Mutating a minibinder against an Acinetobacter LprI family protein

The target is a protein of the LprI lysozyme inhibitor family from Acinetobacter baumannii, or possibly one domain of it. The binding site lies on its helices, where methionine, isoleucine and leucine side chains mix with charged and polar ones.

Target sequence: MNECYKKEVQKSDKKIMQVYTNYKNTLSANEQKNLLEVQRSWISYKMKQCNFEVASYGTIAGQLHAQCMINMNNRRINELKYMQDCGLESSSNFCMNYRPA

Starting minibinder, 77 residues: NNPYSPEAAAGAINSILPVGQDFPDEMKKEGPAAANSPEGKAATKEMRQMVEAVREAAQRQKDPEKTKMAEELLAKL

The predicted pose of the binder on its target:
Amino acid sequence: MNECYKKEVQKSDKKIMQVYTNYKNTLSANEQKNLLEVQRSWISYKMKQCNFEVASYGTIAGQLHAQCMINMNNRRINELKYMQDCGLESSSNFCMNYRPA
Amino acid sequence: NNPYSPEAAAGAINSILPVGQDFPDEMKKEGPAAANSPEGKAATKEMRQMVEAVREAAQRQKDPEKTKMAEELLAKL
């Protein structure tokens, strides 16, 4: 059980990095700088949020934290893919106003 | 005091290290005024705290490659 969800976290962690890197590589130098700032802030938010969500739990906190991290990663992956697809479909970022659910 | 535990950082090693590797070069491109601003200093401190937690997590996992990457980043931060 414990080993299974650790591998799942690692898989999603590698996946979000791949998706982030793919998106970054489509951007101008200035956009890459801004995306780096956003992603760094998001990583900080993710870790703090997941620590907050599990703060009251004992020995199960590690498994619940991993589940939180995976869920956060999956939502961010969708956001990053949406932003990249928005750039491919339009010469402007107006489609950013239409976020997927 | 580091708000990022090594246990939590273990799940983010593969995202923190590449972001951390890009950070010093991007800060250098913005120049010394940006790096020395309150915002720049806070960003560097937070990046250092995350990489410190990653170093410890990688060390506990007995992953010398990730440990070395984190140590090299900390020398730049």

All structures and binding changes here are computed predictions, not measurements. Each mutant is built on and compared with the parent, meaning the best design so far. Mutations are always in the binder.

Relative to the parent, is Tyr4Phe/Ser15Leu predicted to bind more tightly or more loosely? Far more loosely. In a loop, Phe4 still lies against target Ser44, Met47 and Lys48 but lacks tyrosine's hydrogen bond to Ser44. In helix 1, Ser15 hydrogen-bonds to target Asp13 through both backbone and side chain. Leu15 trades these bonds for packing against target Asp13, Ile16, Met17 and Ile43, and the backbones of binder Ile13 and Asn14 also let go of Asp13.

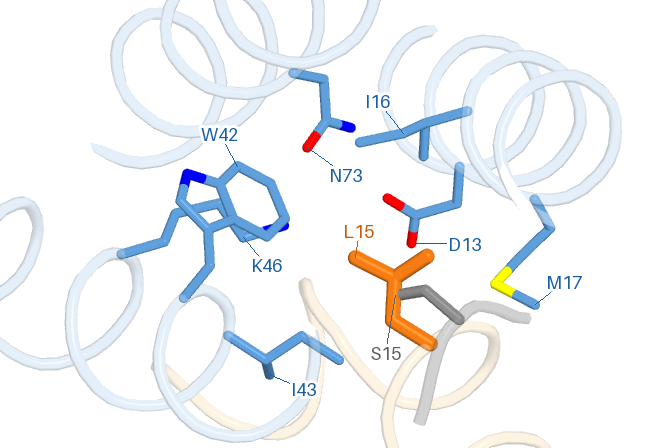
Ser15Leu, with the old side chain gray and the new one orange, among blue target residues including Asp13, Ile16, Met17 and Ile43. The close-ups each come from a single predicted structure, whose polar contacts are dashed; the text follows the consensus of the predictions, so the two can differ.

How does Val19Leu/Glu26Asp affect predicted affinity? It falls sharply. In the parent's helix 1, Val19 nestles against target Leu36, Arg40 and Ile43, while Glu26 rests on target Lys33 and Leu36. Leucine may fit poorly in valine's place, but the mutant cannot be placed reliably on the target, and either mutation could be responsible.

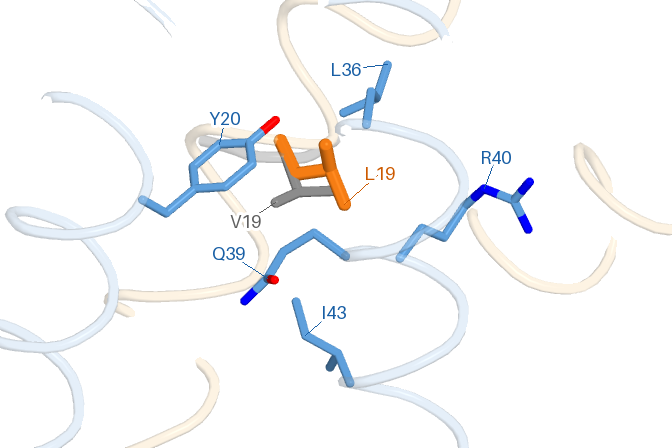
Val19Leu overlaid on the parent's pose, near target Leu36, Arg40 and Ile43.

Does Ser15Leu alone impair modelled binding? Yes, severely. Leucine makes the same nonpolar contacts as before, and binder residues 13 to 15 again lose their hydrogen bonds to target Asp13. This mutation is enough for a large loss without Tyr4Phe, probably because extra packing cannot repay stripping a carboxylate of its partners.

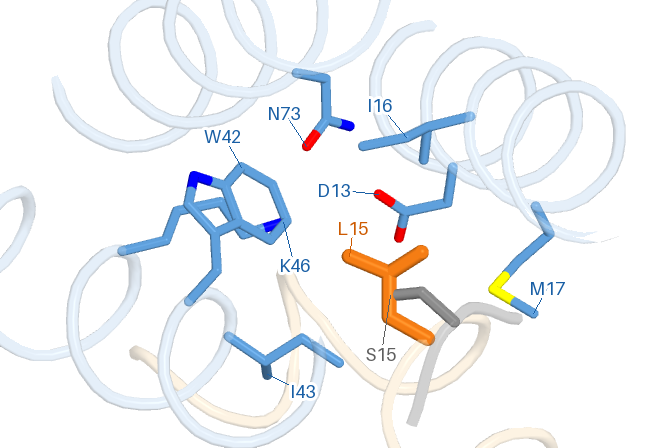
Ser15Leu among target Asp13, Ile16, Met17 and Ile43.

What does Ala43Lys do to predicted binding? Very little, so the parent stays. Ala43, in helix 3, only grazes target Arg40. Lysine forms a salt bridge with target Glu37 but also brings its positive charge close to Arg40, so attraction and repulsion may cancel.

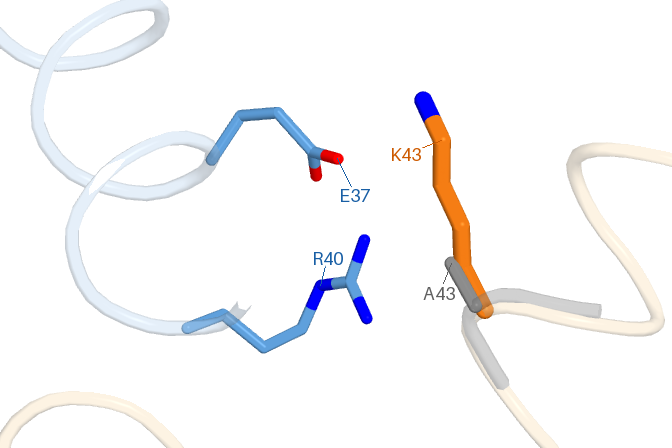
Ala43Lys beside target Glu37 and Arg40.

Is Glu26Ser expected to strengthen binding? No, it is probably neutral, and it is not kept. The short serine hardly reaches target Lys33 and Leu36, where glutamate rested, which suggests that this packing contributes little.

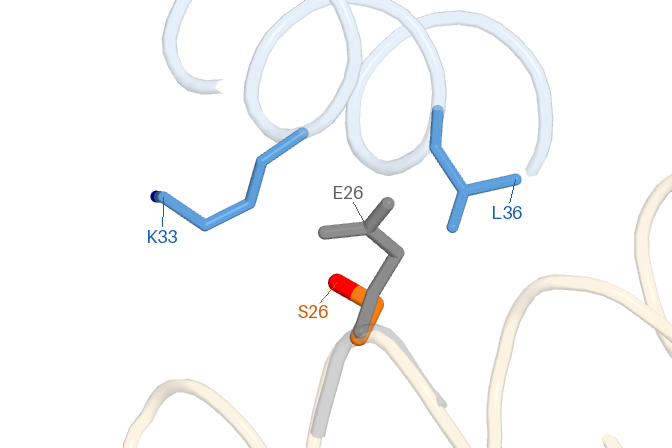
Glu26Ser beside target Lys33 and Leu36.

If Ser15Thr/Glu26Lys were made, would it lose grip on the target? Yes, its grip is predicted to loosen greatly. Thr15 keeps serine's hydrogen bonds to target Asp13 and adds packing there and on Met17, while Lys26 lies along target Gln32, Lys33 and Leu36. These contacts do not explain the loss. Crowding by threonine's methyl group and repulsion between the lysines are both possible.

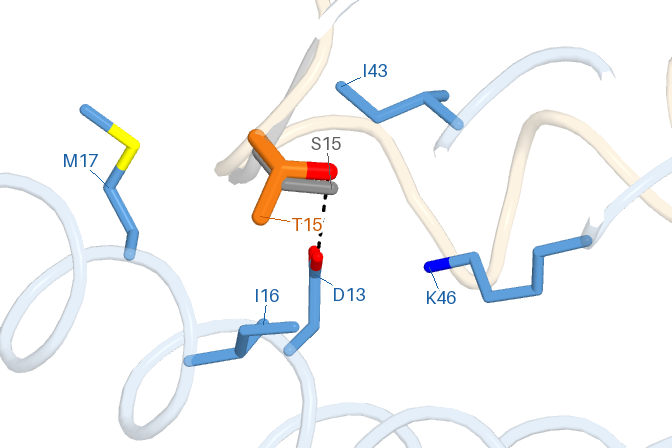
Ser15Thr near target Asp13, Met17 and Ile43.

Is Tyr4Leu/Ser15Met modelled as a tighter or a looser binder than the parent? Much looser, with no dependable bound structure. The pair removes the hydroxyls that bond to target Ser44 and Asp13, along with the aromatic ring at binder position 4. A long side chain at 15 is suspect after Ser15Leu, though its share is not isolated here.

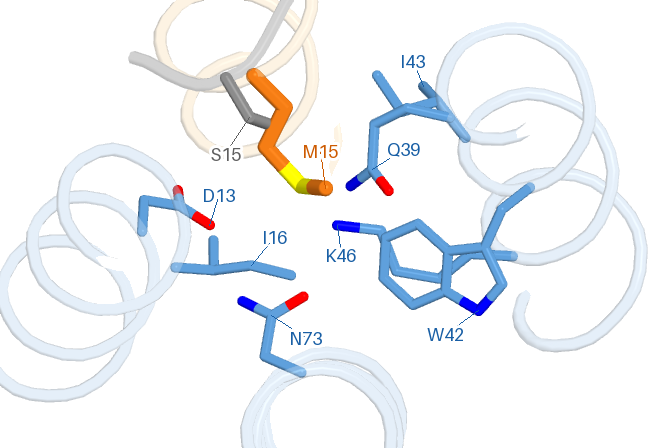
Ser15Met near target Asp13, Trp42, Ile43 and Lys46.

What is the effect of Val19Ser/Phe23Asn on computed affinity? A large decrease. In the parent, these helix 1 residues both lean on target Arg40, and Val19 also covers target Leu36 and Ile43. Smaller polar replacements presumably give up that hydrophobic contact, although the mutant's position is too uncertain to show it.

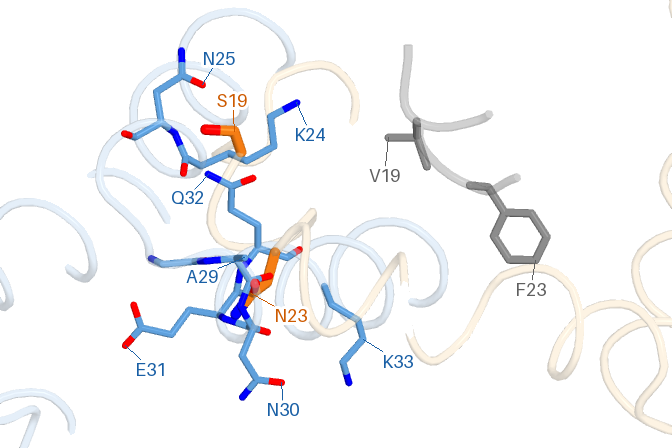
Val19Ser/Phe23Asn overlaid on the parent's pose, with target residues including Lys24, Gln32 and Lys33.

Does Ala9Gly/Ala43Ile impair predicted binding? No, it is left about intact, and the parent is retained. Position 9 in helix 1 skims target Met47 either way, and Ile43 of the binder finds no steady partner. Elsewhere, binder Asp22 loses its salt bridge to target Lys24 while binder Glu26 gains one to target Arg40, among other shifts that may balance out.

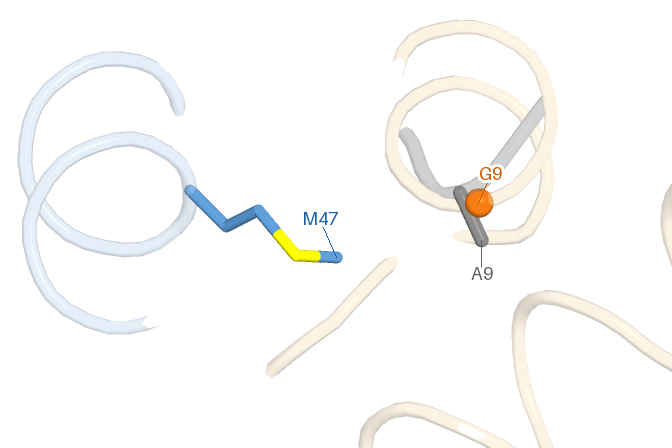
Ala9Gly beside target Met47.

What happens to modelled binding with Ala8Leu/Met50Arg? It is badly impaired, and no trustworthy complex emerges. In the parent, Ala8 in helix 1 just reaches target Met47, Asn51, His65 and Met69, and Met50 in helix 3 rests on target Ser44. Leucine may be too bulky, or arginine unwelcome near the target's positive charges.

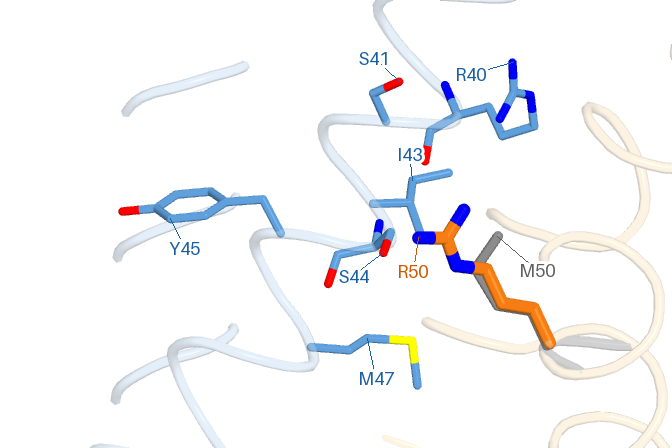
Met50Arg overlaid on the parent's pose, near target Arg40, Ser44 and Met47.

Is Tyr4Phe/Asn14Ser likely to strengthen binding? Yes, it is predicted to, and this mutant becomes the parent. Phe4 keeps the ring against target Ser44, Met47 and Lys48. Ser14, in helix 1, keeps the backbone bond to target Asp13 and the contact with Asp13 and Lys14. Each mutation gives up a side-chain hydrogen bond, to Ser44 and Asp13 respectively, so those bonds appear dispensable. The contacts do not explain the gain, and neither mutation can take sole credit.

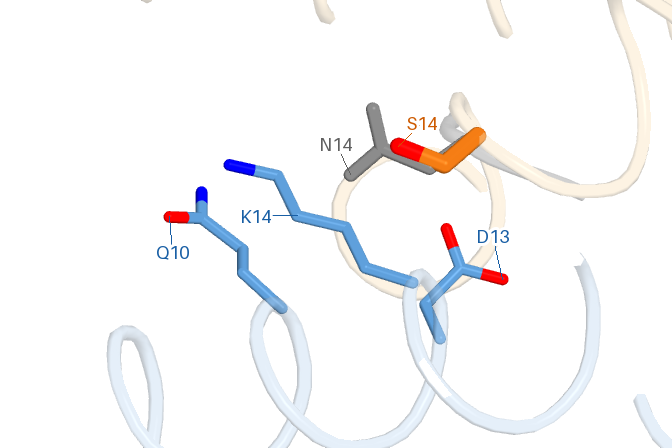
Asn14Ser beside target Gln10, Asp13 and Lys14.

Would Ala43Ile/Glu46Lys loosen the new parent's grip? Yes, the predicted grip is far weaker, and the binder has no clear placement. In the parent's helix 3, Glu46 forms salt bridges with target Arg40 and Lys48 and a hydrogen bond with Ser44. Lysine would set a positive charge between positive neighbours. Since Ala43Ile was tolerated in an earlier pair, this reversal is the likelier cause.

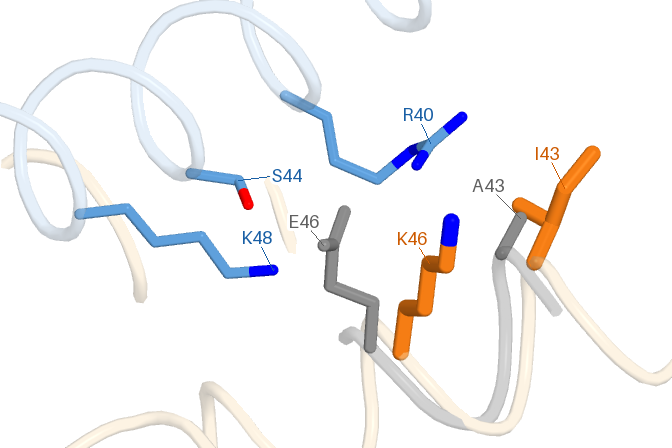
Ala43Ile/Glu46Lys with target Arg40, Ser44 and Lys48.

Does Ala12Ser make a tighter or a looser binder than the parent? A much looser one, by prediction. Ala12 in helix 1 lightly contacts target Asp13, Lys46, Met47 and Met69. Serine gains a hydrogen bond to Lys46, while binder Glu46 loses its packing against target Ser44. That hardly accounts for so large a drop, but a hydroxyl may be costly to bury here.

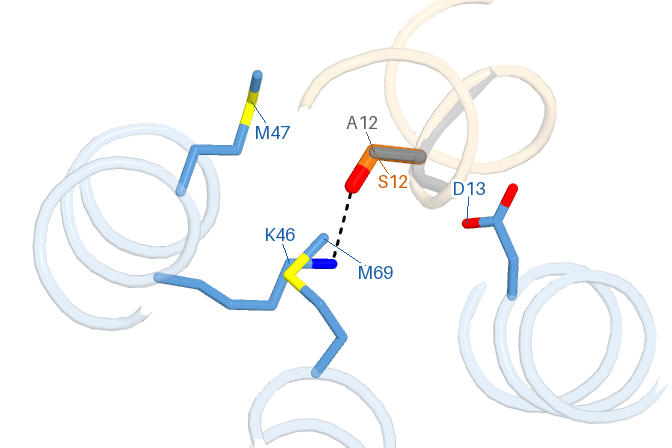
Ala12Ser among target Asp13, Lys46, Met47 and Met69.

How does computed affinity respond to Ser15Asn? It decreases. Asparagine preserves the backbone bond to target Asp13 and the contact with target Ile43, but loses serine's side-chain bond to Asp13. Taken with the other replacements, this suggests that the position suits a side chain that is both very small and able to bond to the carboxylate.

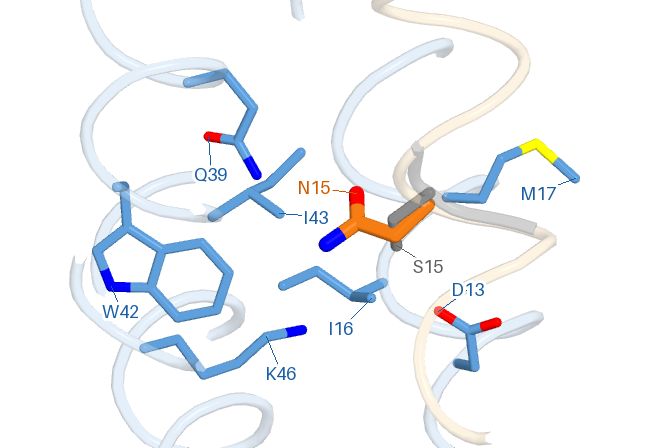
Ser15Asn near target Asp13, Met17 and Ile43.

Does Ala12Tyr/Met50Ser impair predicted binding? Yes, heavily, leaving the bound arrangement unresolved. Tyrosine may overfill alanine's space near target Lys46 and Met69, and serine may be too short to replace Met50 against target Ser44. The two effects cannot be separated.

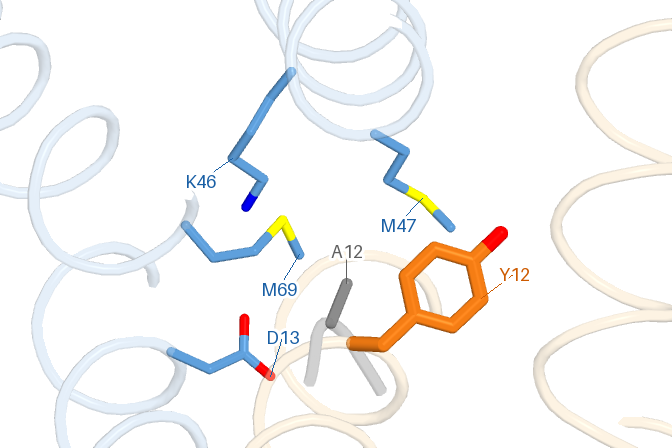
Ala12Tyr overlaid on the parent's pose, among target Asp13, Lys46, Met47 and Met69.

What does Pro18Val do to modelled binding? It improves it, and the mutation is carried forward. Valine sits against target Met17 as proline did. Binder Ser15 now touches Met17 too, while packing is lost between binder Ile16 and target Ile43, and between binder Glu46 and target Ser44. The contacts offer no clear reason for the gain, though replacing proline restores a backbone NH and may let helix 1 settle better.

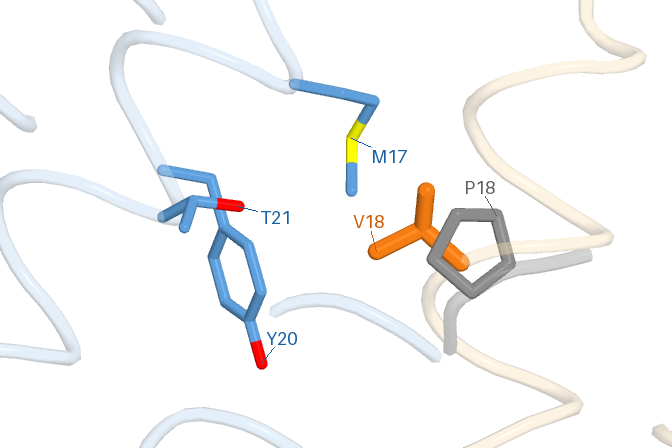
Pro18Val beside target Met17, Tyr20 and Thr21.

Is Val18Ile/Glu26Arg expected to strengthen binding? No, it is probably neutral, and the parent stands. Ile18 still meets target Met17, and Arg26 still lies on target Lys33 and Leu36, although binder Ser14 loses its packing against target Asp13 and Lys14. Tolerance of a positive charge at 26 hints that threonine was the problem in Ser15Thr/Glu26Lys.

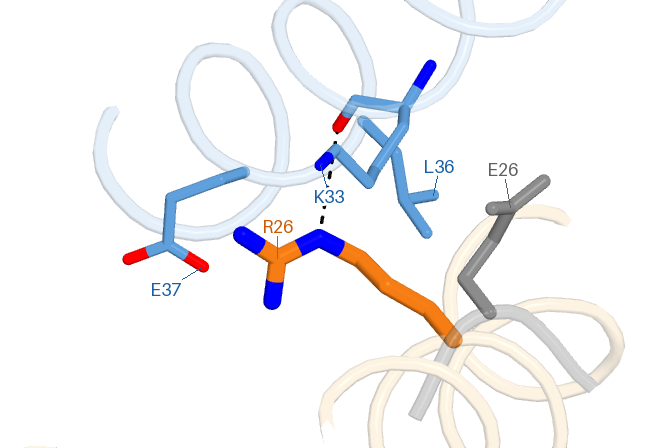
Glu26Arg beside target Lys33, Leu36 and Glu37.

The best design overall is Tyr4Phe/Asn14Ser/Pro18Val, which has a confidently modelled interface and is predicted to bind better than the start.

Final sequence: NNPFSPEAAAGAISSILVVGQDFPDEMKKEGPAAANSPEGKAATKEMRQMVEAVREAAQRQKDPEKTKMAEELLAKL

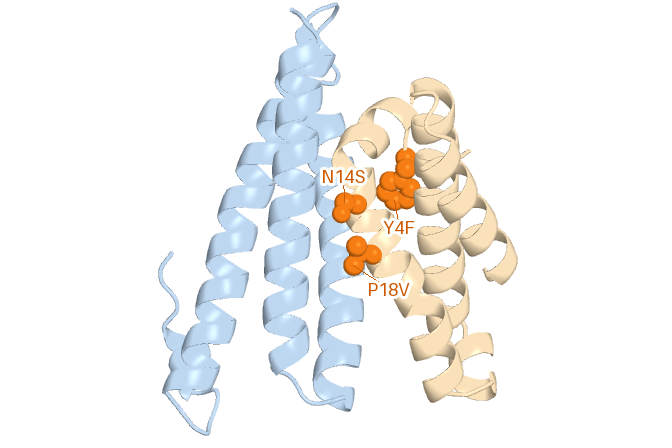
The final complex, with the target pale blue, the binder pale orange and the Tyr4Phe/Asn14Ser/Pro18Val side chains as orange spheres.

The predictions favor a binder that holds target Asp13 with the backbone of residues 13 to 15 and the hydroxyl of Ser15, and that places an acidic Glu46 between target Arg40 and Lys48. Around these anchors they favor nonpolar contacts: valine or isoleucine at 18 on target Met17, Val19 on target Leu36 and Ile43, and Phe23 on target Arg40. Phe4 on target Met47, paired with Ser14, also does well, and Met50 seems worth keeping on target Ser44. The evidence for positions 19, 23, 46 and 50 comes only from paired mutations.

Binder positions 26 and 43 accept varied side chains with no predicted gain. The changes to avoid are anything larger than alanine at 12 or serine at 15 and, less certainly, a positive charge at 46 or small polar residues at 19 and 23.